A nanobody against D,D-heptose 1,7-bisphosphate phosphatase

A loop leucine, met by several binder side chains at once, marks this site on D,D-heptose 1,7-bisphosphate phosphatase from the Bacteroidota/Chlorobiota group. All structures and binding outcomes here are computed predictions, not assay results.

Target: MNKALFLDRDGIVNRRIVGGYVRTPEEFELLDDVLPLIRAGRRAGMLLVLITNQQGVGKELMTDDELDDVHDHMQAMLAVRAGTMLDDIYVCTDLEGSGSLRRKPNPGMLLEAIADHDIDPGESWFVGDSISDAQAGRSAGVRTLLVGAFPPDAADVVVATLDTATKKIFGDL

Starting nanobody: QVQLVESGGGLVQAGGSLRLSCAASGFTRKGLLMYWYRQAPGKEREWVAAILSLLDYIEYADSVKGRFTISRDNAKNTVYLQMNSLKPEDTAVYYCYVDRSRDYWGQGTQVTVSA

Co-folded model of the target and the binder:
């Protein structure tokens, strides 16, 4: 069985656009603080898998092709800046409130990845910046880390910044 | 070529049972979240049950919990919906559905529950 480092996109890999969506490569701002985490996950032999809700597509504020362009740009930047690309990308474009089992906080995308890649969820981590990430991870049996101002019981690990996530997952943890 | 083929619908009296089948072929990914939906005349399609292949993940809509059971035969690539204690309000066309990179729908199978 494989181990995976699951990553949310907005707020973890790229800076979140408040009140909007990243719709083009020019709007994509990589967060430098994720790079040590990605490098450490690769060094540990973990699969690197993106799990992202992108309802901007479902709202018709951008197309599937435009989202693909954003993700191609992201992978090119990660290849240069982290020395590796992500191994797979899981996207849900369903609207909030649609009842989607794939859309976080539901675990569907994580469970699809677990089945596709023969992943051991108990030996894997999901790193996110919202409660829905932790809820999805918990429902899929994946260890959870939240970045931000959260109560300690919101996830298995809560850190204030991405800088400390690598030490918590790969250091004395 | 991706195909979803439903079977097992029919006419049944209230309180009776039916077993629906959905045979899936042509998918390349293993981790498929497979759904049963239904659509009654004049209503929107509604979600009924879901199962993820290869894992123990099953969900039901509240209206069918305790009466319907979803299951999978991995050797046959077939998902089943066992419907017990059927009510007239269960009358609908039942569809098999997969949502990955595209929406894949079967053609549907009619279930009619008479009073």
């Amino acid at each position: 069985m494989n181990k995976a480092l699951f990553l949310d996109r907005d707020g973890i890999v790229n800076r979140r656009i408040v009140g909007g969506y990243v719709r083009t490569p020019e709007e994509f701002e990589l967060l430098d603080d994720v790079l040590p985490l990605i490098r450490a996950g690769r060094r540990a032999g973990m699969l690197l898998v993106l799990i992202t809700n992108q309802q901007g597509v479902g709202k018709e504020l951008m197309t599937d092709d435009e989202l693909d362009d954003v993700h191609d740009h992201m992978q090119a930047m990660l290849a240069v800046r982290a020395g590796t690309m992500l191994d797979d990308i899981y996207v849900c474009t369903d609207l909030e409130g649609s009842g989607s089992l794939r859309r976080k906080p539901n675990p569907g995308m994580l469970l699809e990845a677990i089945a596709d890649h023969d992943i051991d969820p108990g030996e894997s981590w999901f790193v996110g910046d919202s409660i829905s990430d932790a809820q999805a991870g918990r429902s899929a049996g994946v260890r959870t880390l939240l970045v931000g101002a959260f109560p300690p019981d919101a996830a298995d690990v809560v850190v204030a910044t991405l800088d400390t996530a690598t030490k918590k997952i790969f250091g004395d943890l | 070529q991706v195909q979803l083929v439903e079977s097992g619908g029919g006419l049944v009296q209230a309180g009776g049972s039916l077993r629906l089948s959905c045979a899936a072929s042509g998918f390349t990914r293993k981790g498929l979240l497979m759904y049963w939906y239904r659509q009654a005349p004049g209503k929107e399609r509604e979600w009924v049950a879901a199962i993820l292949s290869l894992l123990d993940y099953i969900e039901y809509a509240d209206s069918v919990k305790g009466r319907f059971t979803i299951s999978r035969d991995n050797a046959k690539n077939t998902v089943y919906l066992q419907m017990n204690s059927l009510k007239p309000e269960d009358t609908a066309v039942y569809y098999c559905y997969v949502d990955r990179s595209r929406d894949y729908w079967g053609q549907g199978t009619q279930v009619t529950v008479s009073a």

Numbering is sequential along each chain, with no antibody scheme. The leucine is the target's Leu101. Nearby, a target helix presents hydrophobic Leu111, Ile114 and Ala115 alongside acidic Glu112 and Asp116. Replacements always refer to the binder.

Mutant 1. For A50Y/L55W/Y57N, predicted binding is much lower than for the starting design. No reliable pose emerges. In CDR2, Ala50 grazed target Leu101, while Leu55 and Tyr57 covered the helix around target Leu111. Added bulk or lost hydrophobic cover could be responsible, but the replacements cannot be separated.

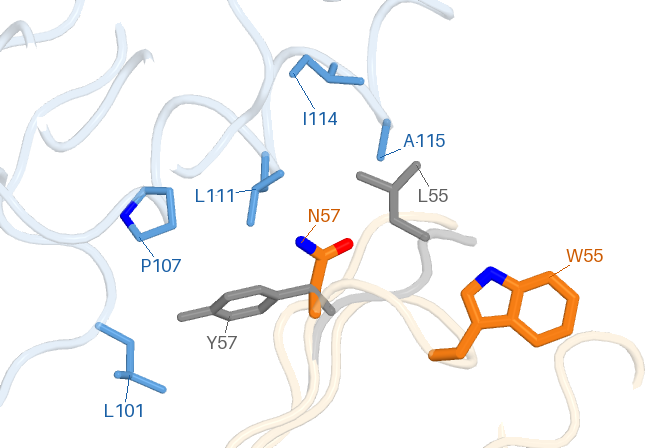
L55W and Y57N overlaid on the earlier pose near target Leu101, Leu111 and Ala115, with old side chains gray, new ones orange and target residues blue. Throughout, dashed lines are the polar contacts of just the one model drawn; only those that persist from model to model count as bonds in the text.

Mutant 2. Binding-wise, G31A/Y35K/D99S is predicted to be severely impaired, and its placement is uncertain. Originally, the backbone of binder Gly31 hydrogen-bonds to target Asp116, Tyr35 lies against target Leu101, and Asp99 against target Arg102. Lysine may suit that hydrophobic neighbor poorly, though no replacement is isolated.

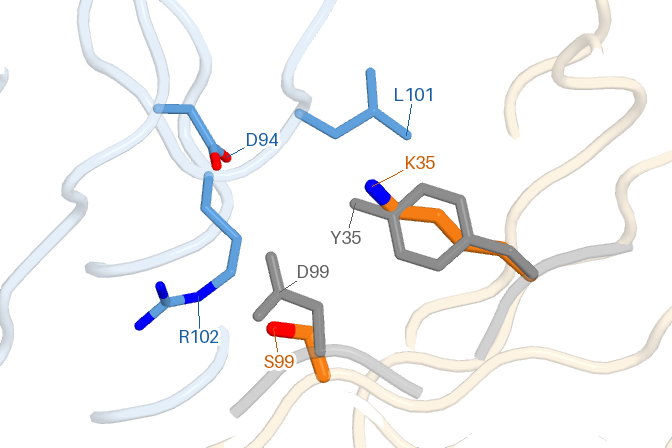
D99S and Y35K overlaid on the earlier pose beside target Asp94, Leu101 and Arg102.

Mutant 3. With R100Q, modelled binding deteriorates sharply, leaving no dependable pose. Arg100 in CDR3 formed salt bridges with target Glu112 and Asp116. Neutral glutamine cannot, and the starting interface may rely on that charge pairing.

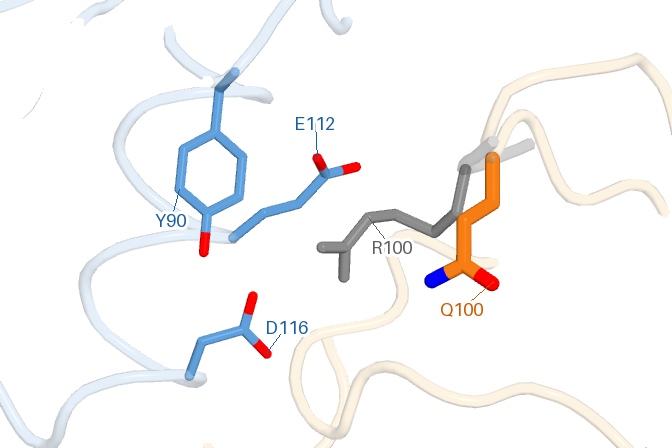
R100Q with target Tyr90, Glu112 and Asp116.

Mutant 4. G31A alone is likely an improvement, by prediction. This CDR1 position keeps its backbone hydrogen bond to target Asp116, and the new methyl rests against Glu112, plausibly filling a small gap. Binder Tyr35 gains a hydrogen bond to the backbone of target Leu101, while framework Trp47 loses its packing there. This becomes the best design so far.

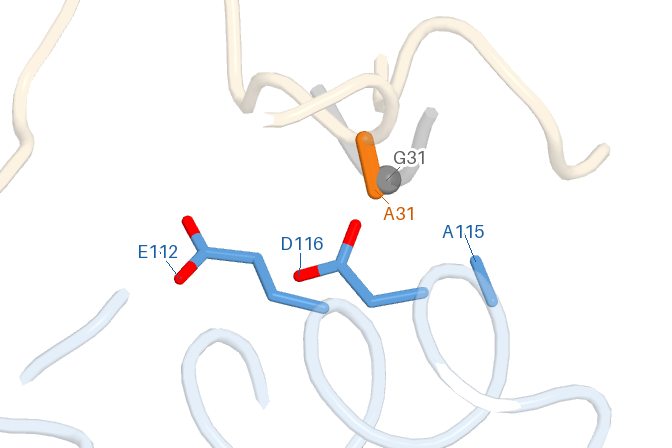
G31A with target Glu112, Ala115 and Asp116.

Mutant 5. In the presence of Y35F, computed binding appears greatly diminished, with no trustworthy pose. Phenylalanine keeps the CDR1 ring but lacks the hydroxyl, suggesting that the hydrogen bond to target Leu101 matters in this background.

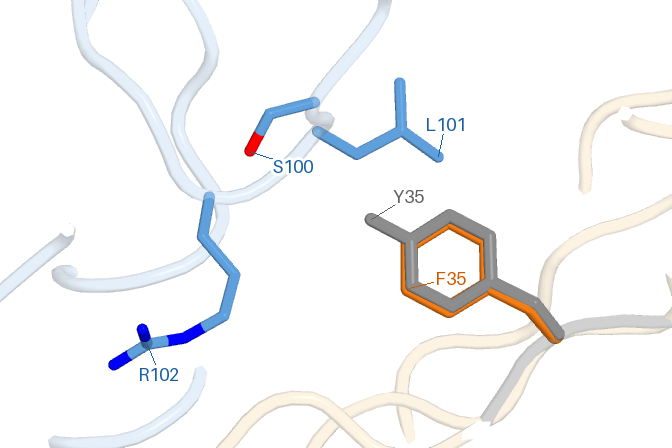
Y35F overlaid on the earlier pose beside target Ser100, Leu101 and Arg102.

Mutant 6. For R29L, predicted binding is far lower, and the complex is poorly defined. Arg29 in CDR1 made a salt bridge to target Asp88 and a hydrogen bond to Tyr90. Leucine can offer neither, which probably removes an anchor.

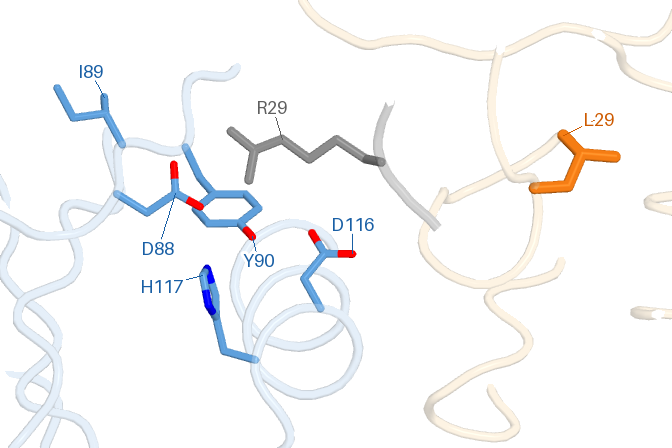
R29L overlaid on the earlier pose near target Asp88, Tyr90 and Asp116.

Mutant 7. The L54A variant is improved in predicted binding. Leu54 in CDR2 packed against target Ala115, which alanine only brushes. Binder Leu33 gains contact with target Arg102, while binder Arg100 loses its Glu112 packing and Asp116 salt bridge. The contacts do not clearly explain the gain, though a smaller side chain may let the loops settle. L54A joins G31A in the best design so far.

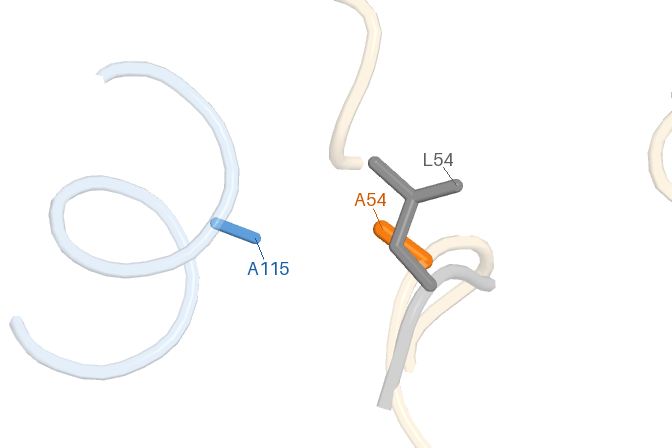
L54A beside target Ala115.

Mutant 8. With L33I/Y57M/S101A, modelled binding deteriorates steeply and no convincing pose remains. Binder Leu33 lay against target Leu101 and Arg102, Tyr57 against Pro107 and Leu111, and Ser101 only skimmed Asp64 and Thr93. Altered branching or the missing ring could disturb the fit, but the cause is unresolved.

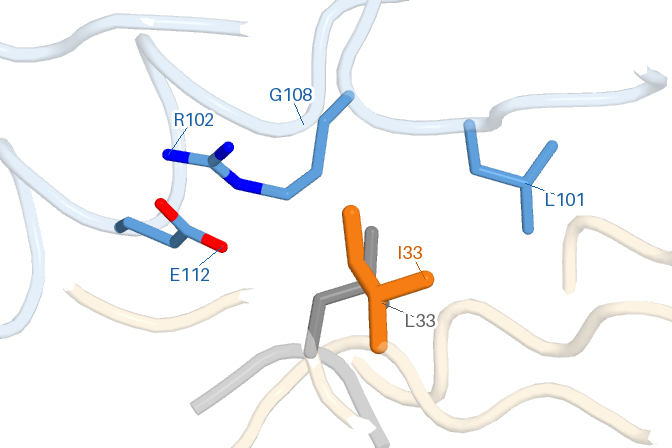
L33I with target Leu101, Arg102, Gly108 and Glu112.

Mutant 9. Y35F, now on the design carrying L54A, is likely a major setback for predicted binding. The model again cannot place the binder reliably. Binder Tyr35 still hydrogen-bonds to the backbone of target Leu101 in the parent, so the missing hydroxyl remains a plausible cause.

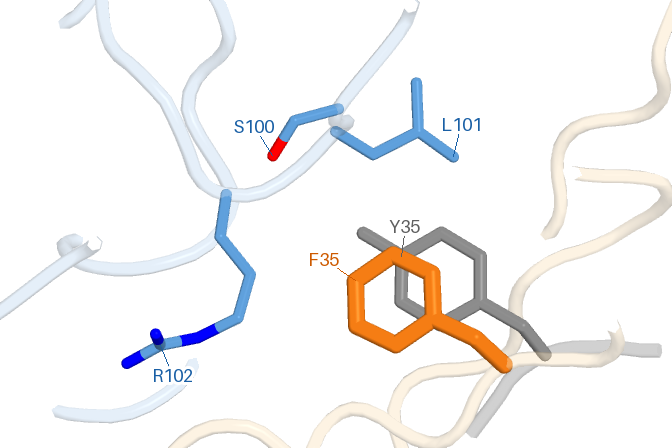
Y35F with target Ser100, Leu101 and Arg102.

Mutant 10. In the presence of K30N/Y35F, computed binding appears much diminished, without a credible pose. Lys30 in CDR1 contacted target Asp116 through packing and a backbone hydrogen bond. Since Y35F alone has the same outcome on this parent, little can be concluded about asparagine.

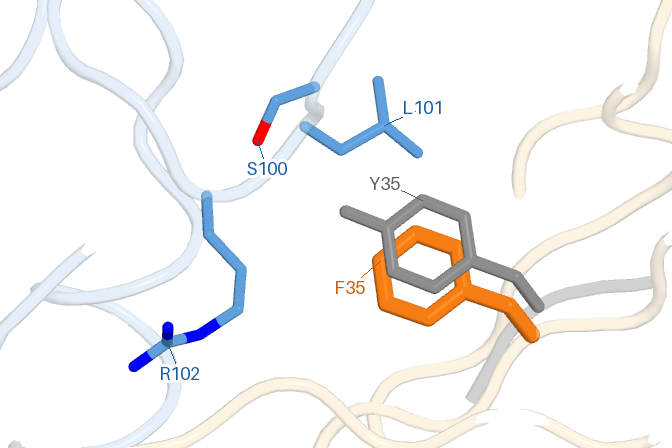
Y35F, from the double mutant, beside target Ser100, Leu101 and Arg102.

Mutant 11. For A31G/D99Y, predicted binding is higher. Asp99 in CDR3 paired with target Arg102 but sat near the like-charged Asp94. Tyrosine gives up the salt bridge and backbone hydrogen bond to pack against Thr93 and Arg102, perhaps relieving repulsion. The restored Gly31 loses contact with target Glu112 but keeps its bond to Asp116. Binder Leu33 now engages Glu112 and Lys30 reaches Ala115, while Arg29 loses some contacts around Tyr90 and Tyr57 leaves Pro107. Both replacements carry forward, with neither separately credited.

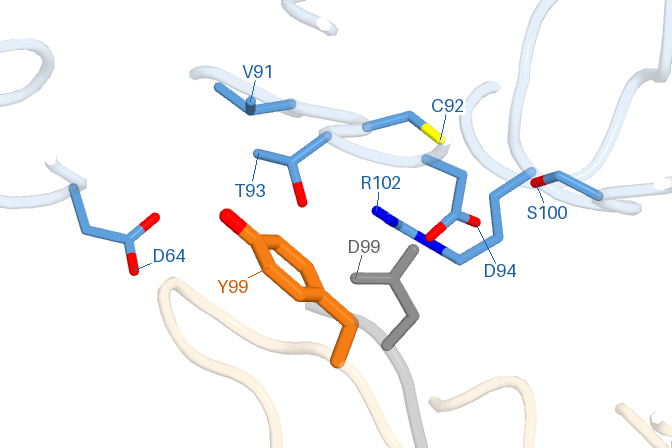
D99Y with target Val91, Thr93, Asp94 and Arg102.

Mutant 12. Binding-wise, Y35F/R100H/D103N is predicted to be improved. Binder Tyr35 no longer has its hydrogen bond in this parent, which may be why phenylalanine, packing against target Leu101 and Arg102, is now tolerated. His100 gives up the salt bridge to target Asp116 and makes no lasting contact. In CDR3, Asn103 hydrogen-bonds to target Thr93, where aspartate had no steady partner. Binder Arg29 moves from Asp88 and Tyr90 to pair with Glu112, and Tyr99 reaches target Val91. The replacements carry forward as a group.

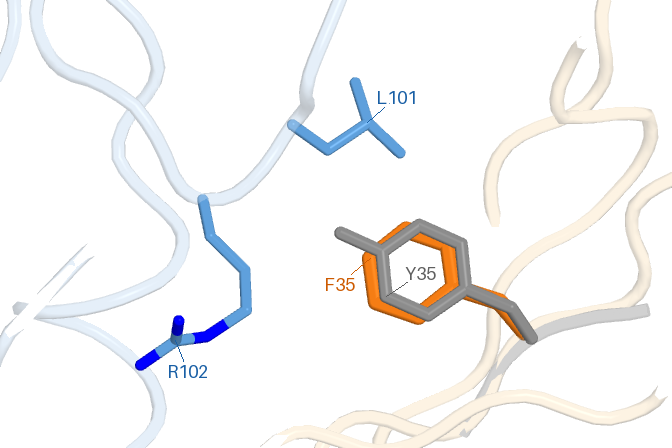
Y35F against target Leu101 and Arg102.

Mutant 13. With A54V/Y99Q/R102N, modelled binding deteriorates greatly. Binder Val54 packs against target Ala115, and Gln99 trades contact with Val91 for hydrogen bonds to target Thr93, Asp94 and Arg102. However, replacing the binder's own Arg102 in CDR3 removes salt bridges to target Asp65 and Asp68. Binder Arg29 returns to Asp88, and Leu55 leaves Leu111. The new hydrogen bonds apparently cannot offset the combined losses.

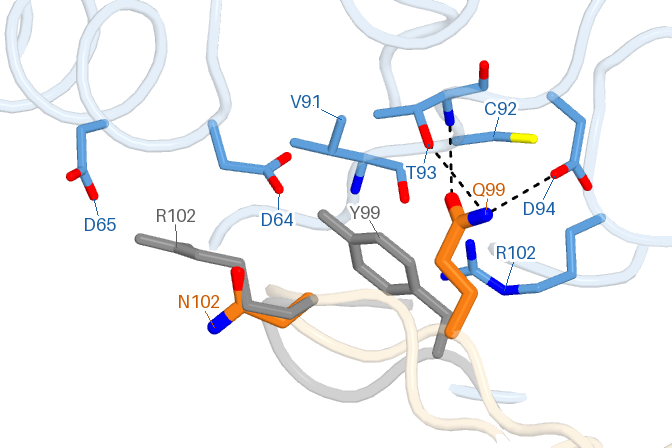
Y99Q and R102N with target Asp64, Asp65, Thr93, Asp94 and Arg102.

Mutant 14. G31S is likely a large setback, by prediction. Serine keeps the backbone bond to target Asp116 and adds contact with Ala115. Yet binder Lys30 loses its packing on both, and Arg29 swaps Glu112 for Asp88 and Tyr90. As alanine helped in an earlier background, the hydroxyl or the changed surroundings may matter more than size alone.

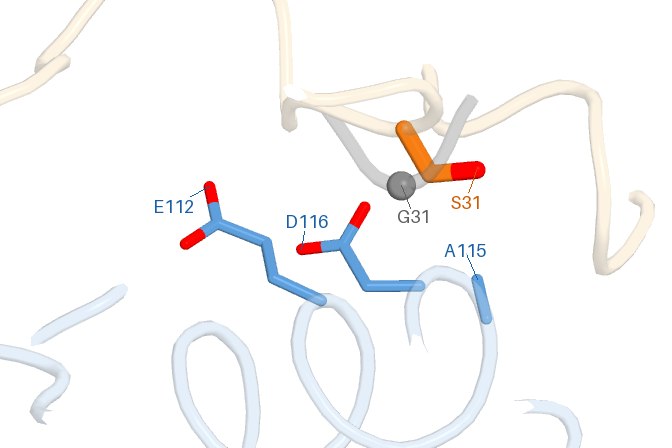
G31S with target Glu112, Ala115 and Asp116.

Mutant 15. In the presence of L52F, computed binding appears strongly diminished, and no reliable pose is found. Leu52 in CDR2 nestled against target Leu111 and Glu112, where a rigid ring may be too bulky.

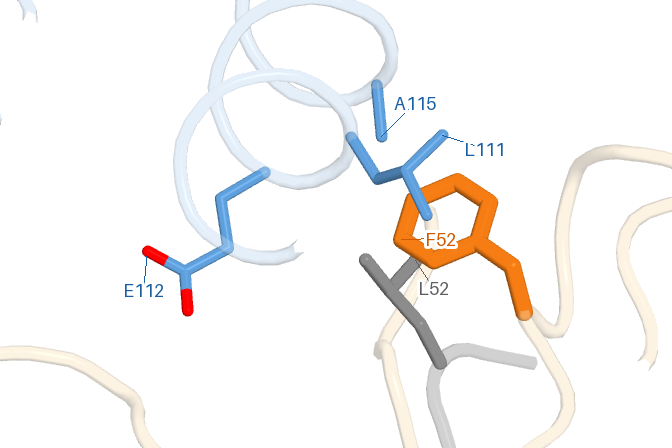
L52F with target Leu111, Glu112 and Ala115.

The best design overall is mutant 12, carrying Y35F/L54A/D99Y/R100H/D103N. It is predicted to bind far better than the start, with a confidently modelled interface.

Final nanobody: QVQLVESGGGLVQAGGSLRLSCAASGFTRKGLLMFWYRQAPGKEREWVAAILSALDYIEYADSVKGRFTISRDNAKNTVYLQMNSLKPEDTAVYYCYVYHSRNYWGQGTQVTVSA

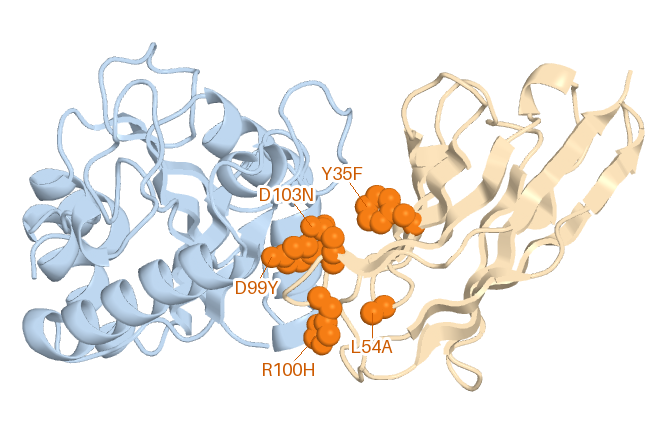
The final complex, with the target pale blue, the binder pale orange and side chains that differ from the start as orange spheres.

The predictions favor a binder that pairs hydrophobic cover with arginines facing acidic patches. Binder Phe35, Trp47 and Glu59 surround target Leu101, while Leu52, Leu55 and Tyr57 cover Leu111, with small alanine preferred to leucine at 54. Binder Arg29 meets target Glu112 and Asp116, supported by backbone hydrogen bonds from Leu33 and Gly31. In CDR3, Tyr99 packs against target Val91 and Arg102, Asn103 bonds to Thr93, and the binder's Arg102 pairs with Asp65 and Asp68.

The predictions disfavor leucine at 29, serine at 31 and phenylalanine at 52 and, less certainly, losing the charge at 102. Positions 35 and 100 depend on context: removing the hydroxyl or the charge is costly alone in earlier designs, yet tolerated in the final combination.